Designing a minibinder against the prophage CP4-57 regulatory protein

The target is the prophage CP4-57 regulatory protein from Rhodanobacteraceae.

Target sequence: MPVAPLTSLADLLERELRAGYGSPLIGGEDLRRVLGYASREAMRQAISRGTIPVPVFDVPNRRGKFALTRDVSSWLAQLRLRAAQPNGSQQAHPESGSGNLQKHEELPMDTS

Starting binder sequence: SEEERDMSEEEIERRLREIREALRTRGPKMYAVIGAMLFQEALERSLRSGRRFAERMKRLLEGEEDPEARRHLSRVVDRALRRVEAAEAAAA

Modelled complex:
């Protein structure tokens, strides 16, 4: 793997996201699509449950929730690097929710 | 060897499927963002892989019928081809 791949990838993604969305903020339907939620309702429930993967906030006089493009970029970079690990079975599984996801505890992810 | 670092045709096809899936699930702007990311990864594997991937993205662009998707992917493909050309010139 190249040196410092998380930082390099996050920077590339931020540049591309800014080129595509034209803003240091992503909100509303754009945010839903970028984060991969199937509907506005699904994203709203994730915000309510605290499972949304990036910090979201209100902007004065604007409707809906926003996230910093930089935070979205960092999140996407982390996802990609975990999925690209050569032999990380279930490394794409953060230990979220109740422990009923699977027996992911067998594979330590960030122990080194 | 250099050839062992190259992406296989199967790896390239898998990455192209990821780009198409991004269009379906995340929209035309993310289509281009994912394309740019995967191109960068190909180029980091080898210059040859970067060239092959950029050419395959160009073919993906040529078959794209959605004008918004074409507009965003076109920007990425043009940049990818320029980057490969520059890297090839530097290696010559």
């Amino acid at each position: 793997m190249p040196v410092a791949p998380l930082t390099s990838l996050a920077d590339l993604l931020e540049r591309e996201l800014r080129a595509g969305y034209g803003s240091p903020l992503i909100g509303g339907e754009d945010l839903r699509r970028v984060l991969g939620y199937a509907s506005r309702e699904a994203m709203r429930q994730a915000i309510s449950r605290g499972t949304i993967p990036v910090p979201v906030f209100d902007v004065p006089n604007r409707r809906g929730k926003f996230a910093l493009t930089r935070d979205v970029s960092s999140w996407l970079a982390q996802l990609r690097l975990r999925a690209a690990q050569p032999n990380g079975s279930q490394q794409a599984h953060p230990e979220s929710g109740s422990g009923n996801l699977q027996k992911h505890e067998e594979l330590p992810m960030d122990t080194s | 060897s250099e050839e062992e670092r190259d992406m296989s045709e199967e790896e390239i096809e898998r990455r192209l499927r990821e780009i198409r899936e991004a269009l379906r699930t995340r929209g035309p702007k993310m289509y281009a963002v994912i394309g740019a990311m995967l191109f960068q990864e190909a180029l980091e594997r080898s210059l040859r892989s970067g060239r092959r991937f950029a050419e395959r993205m160009k073919r993906l662009l040529e078959g794209e019928e959605d004008p918004e998707a074409r507009r965003h992917l076109s920007r990425v493909v043009d940049r990818a081809l320029r980057r490969v050309e520059a890297a090839e010139a530097a290696a010559a």

Nothing here is measured in a laboratory: every structure and every outcome is a computed prediction.

The first variant, R26G in binder helix 1, is predicted to impair binding severely. R26 hydrogen-bonds to the backbone of target V34, and with glycine the complex cannot be modelled reliably. Glycine removes that side chain and may also loosen the helix. The starting design stays as the template, the best design so far.

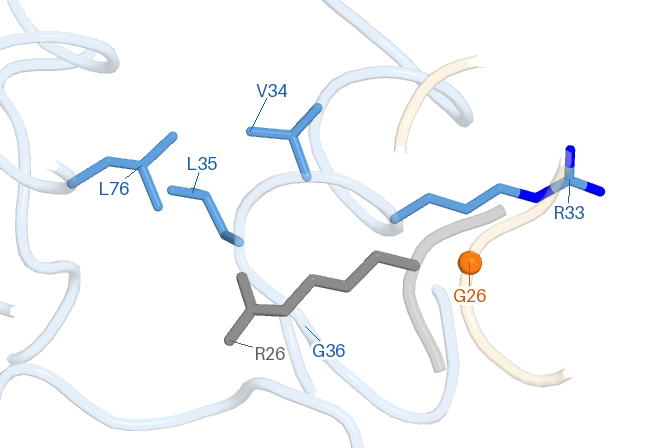
R26G near target R33, V34 and L35, with the old side chain gray, the new one orange and target residues blue. Only one of the repeated predictions is pictured each time, with dashes for its possible hydrogen bonds; the description keeps to bonds found in a majority of the models.

E18D+K29L is predicted to impair binding. In helix 1, the shorter aspartate loses the salt bridge that E18 makes with target R80. In helix 2, L29 keeps the lysine's contacts with target G20 and Y21 and adds L17 and V34. Extra contacts do not guarantee a better design, and either substitution could be responsible.

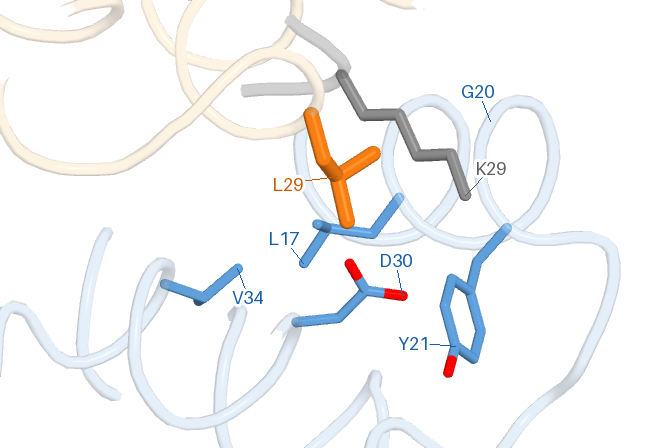
K29L among target L17, G20, Y21 and V34.

With K29F+L38I, the prediction is a large impairment of binding. No dependable arrangement of the two chains emerges. A rigid ring may fit poorly against target G20 and Y21, but β-branched isoleucine could also disturb helix 2, where L38 only grazes target R80.

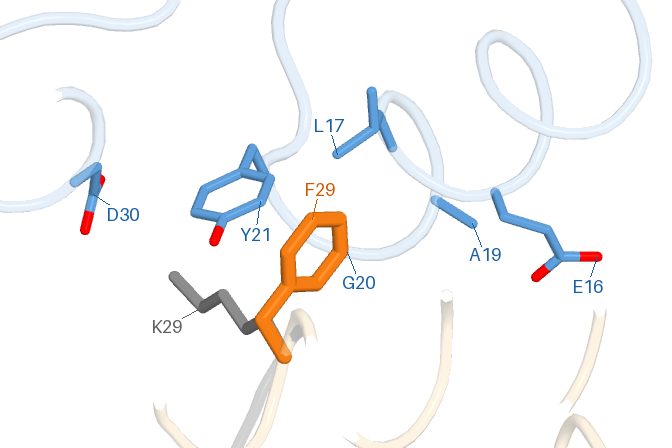
K29F near target L17, G20 and Y21, with the variant overlaid on the earlier design's pose.

G27L+M30K is predicted to impair binding sharply, and the binder's placement becomes uncertain. M30, in helix 2, rests against target V34, so lysine brings a charge to a nonpolar contact. Replacing loop residue G27, which just brushes target R33, may also strain the turn.

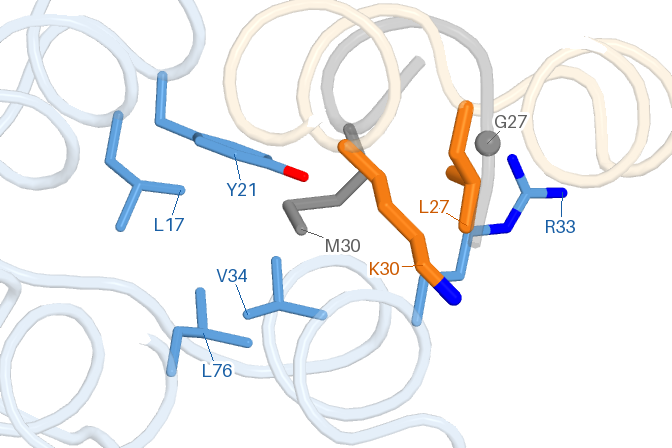
M30K and G27L near target R33, V34 and L76, with the variant overlaid on the earlier design's pose.

For E41S+R75Q, binding is predicted to be greatly impaired. In the template, E41 in helix 2 lies against target R80 and pairs with its charge, while R75 in helix 4 skims target A19 and G20. Serine is too short and uncharged to stand in for glutamate, but with no reliable model the cause stays open.

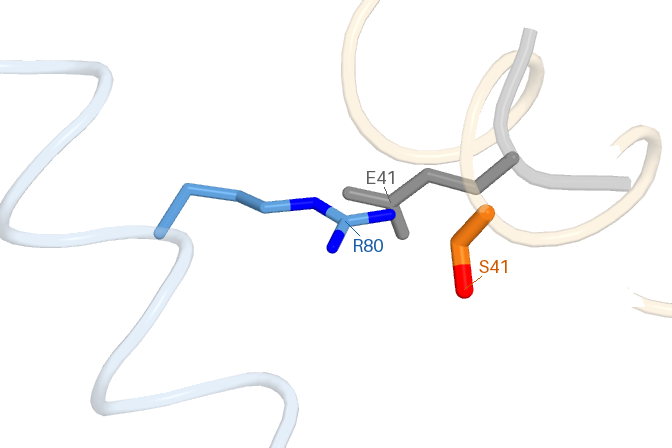
E41S beside target R80.

E18L+S46T is predicted to improve binding. L18 gives up the salt bridge to target R80, and loop position 46 has no stable target contact before or after. The binder shifts: its E44 replaces E41 as the partner of R80, and its R15 no longer sits near that like charge. Relief of this repulsion may help, and the E18 salt bridge appears dispensable. This variant becomes the template.

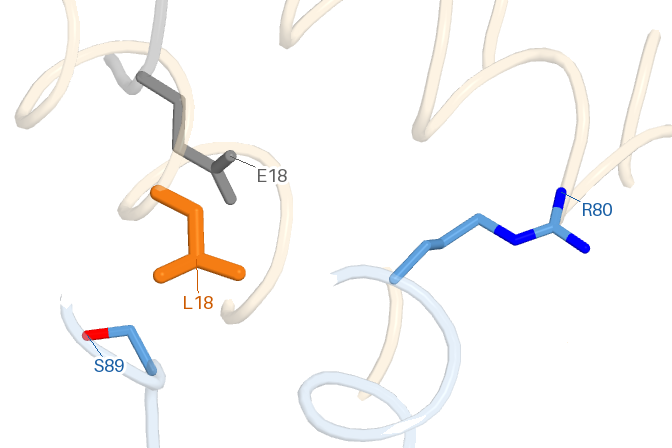
E18L with target R80 and S89.

R15H+L38F is predicted to improve binding as well. Neither position holds a steady target contact in the template. Now H15 in helix 1 lightly touches target R80 and F38 lies against it, plausibly because an aromatic ring suits arginine's flat, charged end. The binder resettles, with E41 taking the salt bridge back from E44 and M37 meeting target L9. Both substitutions are carried forward, with no way to divide the credit.

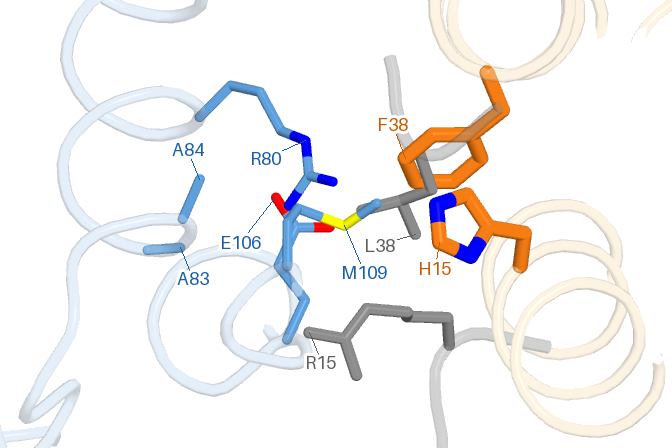
L38F and R15H near target R80, A83 and A84.

A steep impairment of binding is predicted for M30V+R79Q. Valine has less reach than the methionine that contacts target V34, and glutamine cannot keep the salt bridge from R79, in helix 4, to target E16. Either loss could explain why the complex has no trustworthy model.

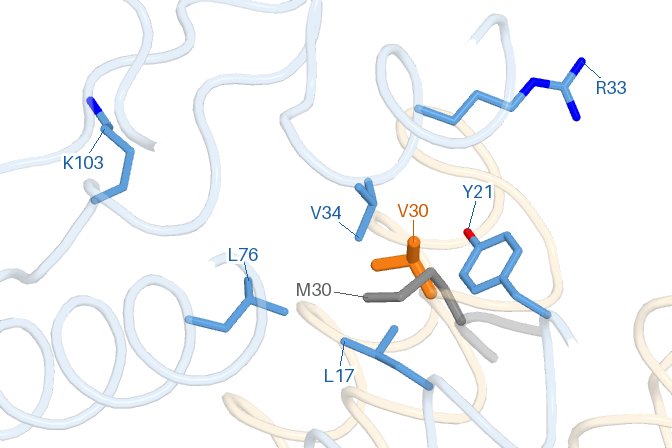
M30V near target L17, V34 and L76.

E41Q+R45K, both in helix 2, is predicted to impair binding heavily. Q41 still touches target R80 but cannot form a salt bridge, and K45 loses the arginine's faint contacts with target D110 and T111. The binder moves and its E44 pairs with R80. That pairing also occurs in an earlier template, so the contacts explain the size of the drop only partly.

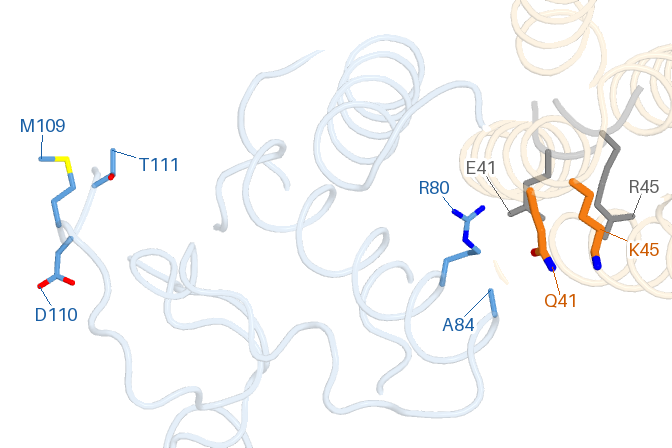
E41Q and R45K with target R80, D110 and T111.

A32G is predicted to impair binding. Neither residue makes a lasting target contact, yet the binder changes position. Glycine favors helices much less than alanine does, so the likely cost is a less stable helix 2, which carries most of the interface.

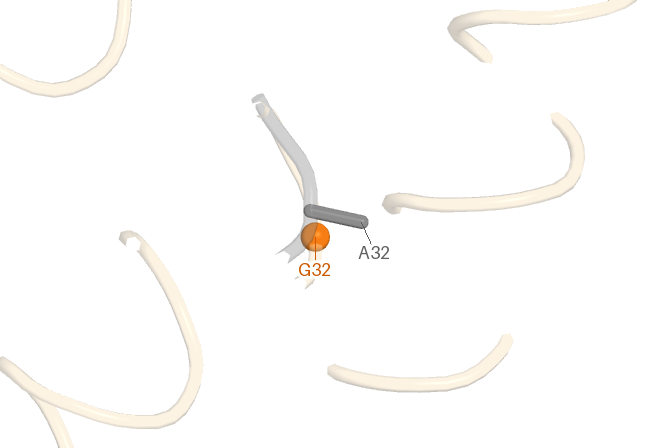
A32G, with no target residue close enough to be drawn.

R26L+F38Y is predicted to impair binding markedly and leaves the docking unresolved. In this template R26 lies along target R33 and hydrogen-bonds to its backbone, a bond that a leucine side chain cannot make. The result agrees with R26G, although tyrosine also adds a hydroxyl to the ring that meets target R80.

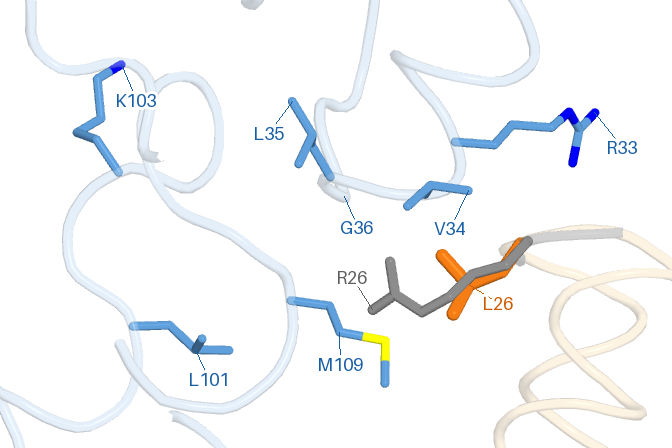
R26L near target R33, V34 and L35.

R14L+F38Y also brings a large predicted impairment of binding. Position 14, in helix 1, has no stable target contact with either side chain, and Y38 still leans on target R80 as the binder shifts. These contacts do not explain the result.

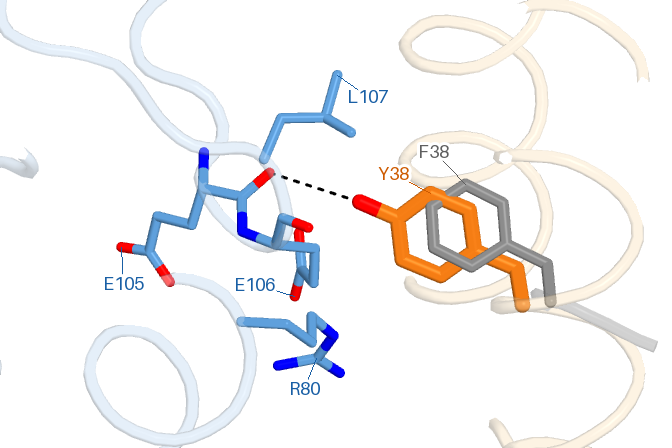
F38Y near target R80, E105, E106 and L107.

Binding is predicted to be badly impaired by F38Y+R79I. Isoleucine removes the salt bridge to target E16, and no convincing complex forms. Every variant with Y38 fares poorly, which casts suspicion on the hydroxyl, but each carries a second substitution.

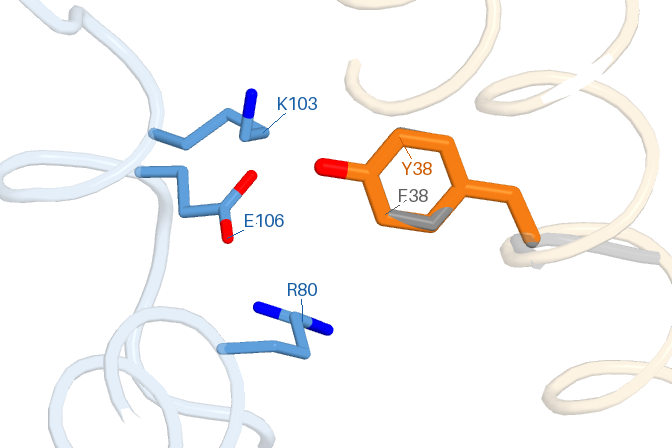
F38Y near target R80, K103 and E106, with the variant overlaid on the earlier design's pose.

H15E+L18H is predicted to impair binding. E15 loses the histidine's slight contact with target R80 and forms no salt bridge, despite its opposite charge. H18 gains a contact with target P108, which is evidently not enough to benefit the pair.

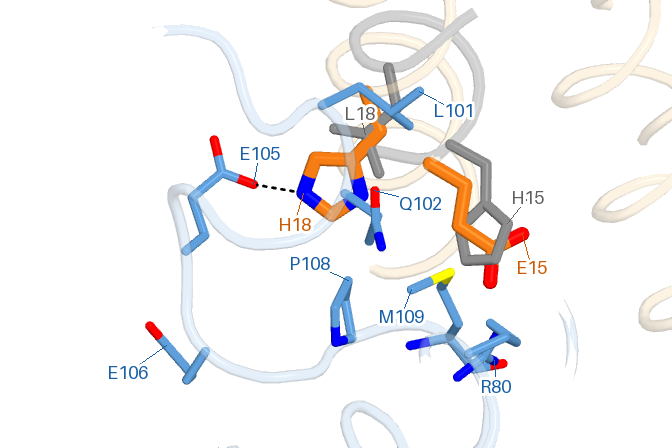
L18H and H15E with target R80, E106 and P108.

K29I is predicted to improve binding greatly. Isoleucine sits against the same target residues as lysine, G20 and Y21, while the binder adjusts its position. A compact, uncharged side chain probably fits this patch better. Hydrophobicity alone may not suffice, since the variants with leucine or phenylalanine here fare worse, albeit with second substitutions. K29I joins the template.

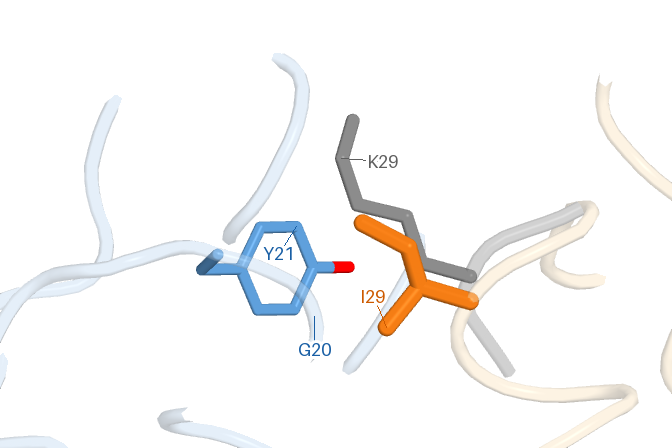
K29I against target G20 and Y21.

R14L+G27N is predicted to impair binding strongly. N27 gains a hydrogen bond to target Y21, and L14 grazes target T111. However, the binder shifts, R26 loses its bond to the backbone of target V34, and binder I34 leaves target P108. The new contacts seem a poor trade for the old ones.

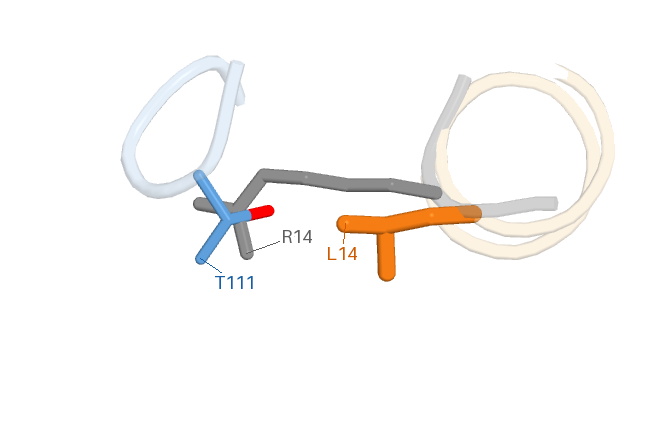
R14L near target T111, with the old binder overlaid on the new pose.

M30F is predicted to impair binding. Phenylalanine keeps the methionine's contacts with target V34 and L76 and adds P108, but binder F38 loses touch with target R80. The bulkier, stiffer ring may prevent the rest of helix 2 from seating well.

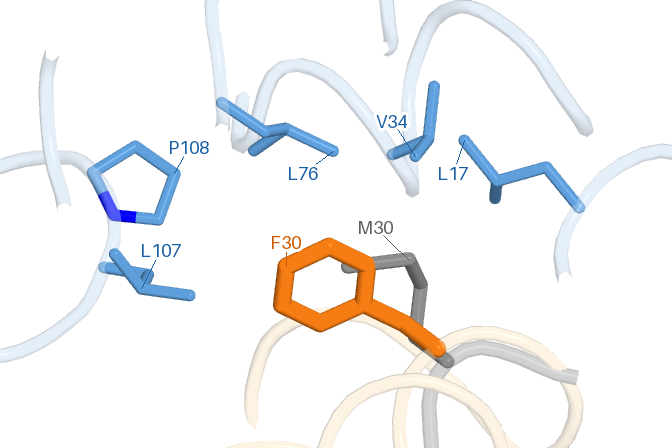
M30F among target V34, L76 and P108.

The best design overall is the template carrying R15H+E18L+K29I+L38F+S46T. It is predicted to bind far better than the starting design, and its interface is modelled with confidence.

Final binder sequence: SEEERDMSEEEIERHLRLIREALRTRGPIMYAVIGAMFFQEALERTLRSGRRFAERMKRLLEGEEDPEARRHLSRVVDRALRRVEAAEAAAA

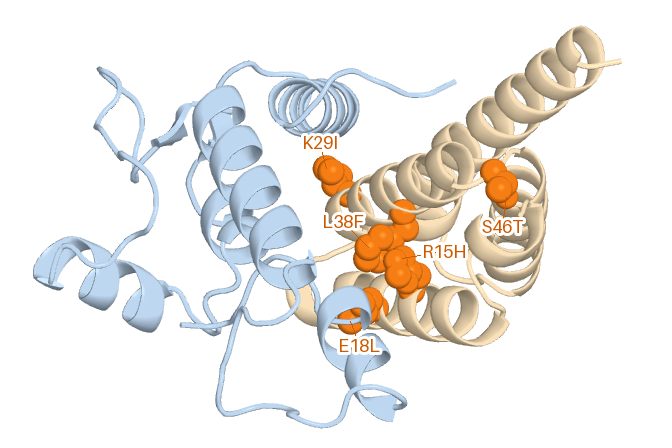
The whole final complex, with the target pale blue, the binder pale orange and side chains that differ from the start as orange spheres.

For this target, the predictions favor a binder whose helix 2 presents a largely nonpolar face. Position 29 does best as isoleucine against target G20 and Y21, and position 30 as flexible methionine against target V34 and L76. Binder V33, I34, A36, M37 and Q40 complete the face, covering target L9, L12, L13, E16, L17 and P108, although none of them is varied here.

Around that face, the predictions favor arginine at binder position 26 to hydrogen-bond to the target backbone, phenylalanine at 38 and glutamate at 41 to meet target R80, and arginines at 75 and 79 to pair with target E16. Single substitutions support R26, I29, M30 and A32 directly, while the other preferences rest on combined changes or modelled contacts. The predictions argue against glycine at 26 or 32 and phenylalanine at 30 and, less certainly, against tyrosine at 38, leucine at 14, replacing G27, or removing the charges at 41 and 79.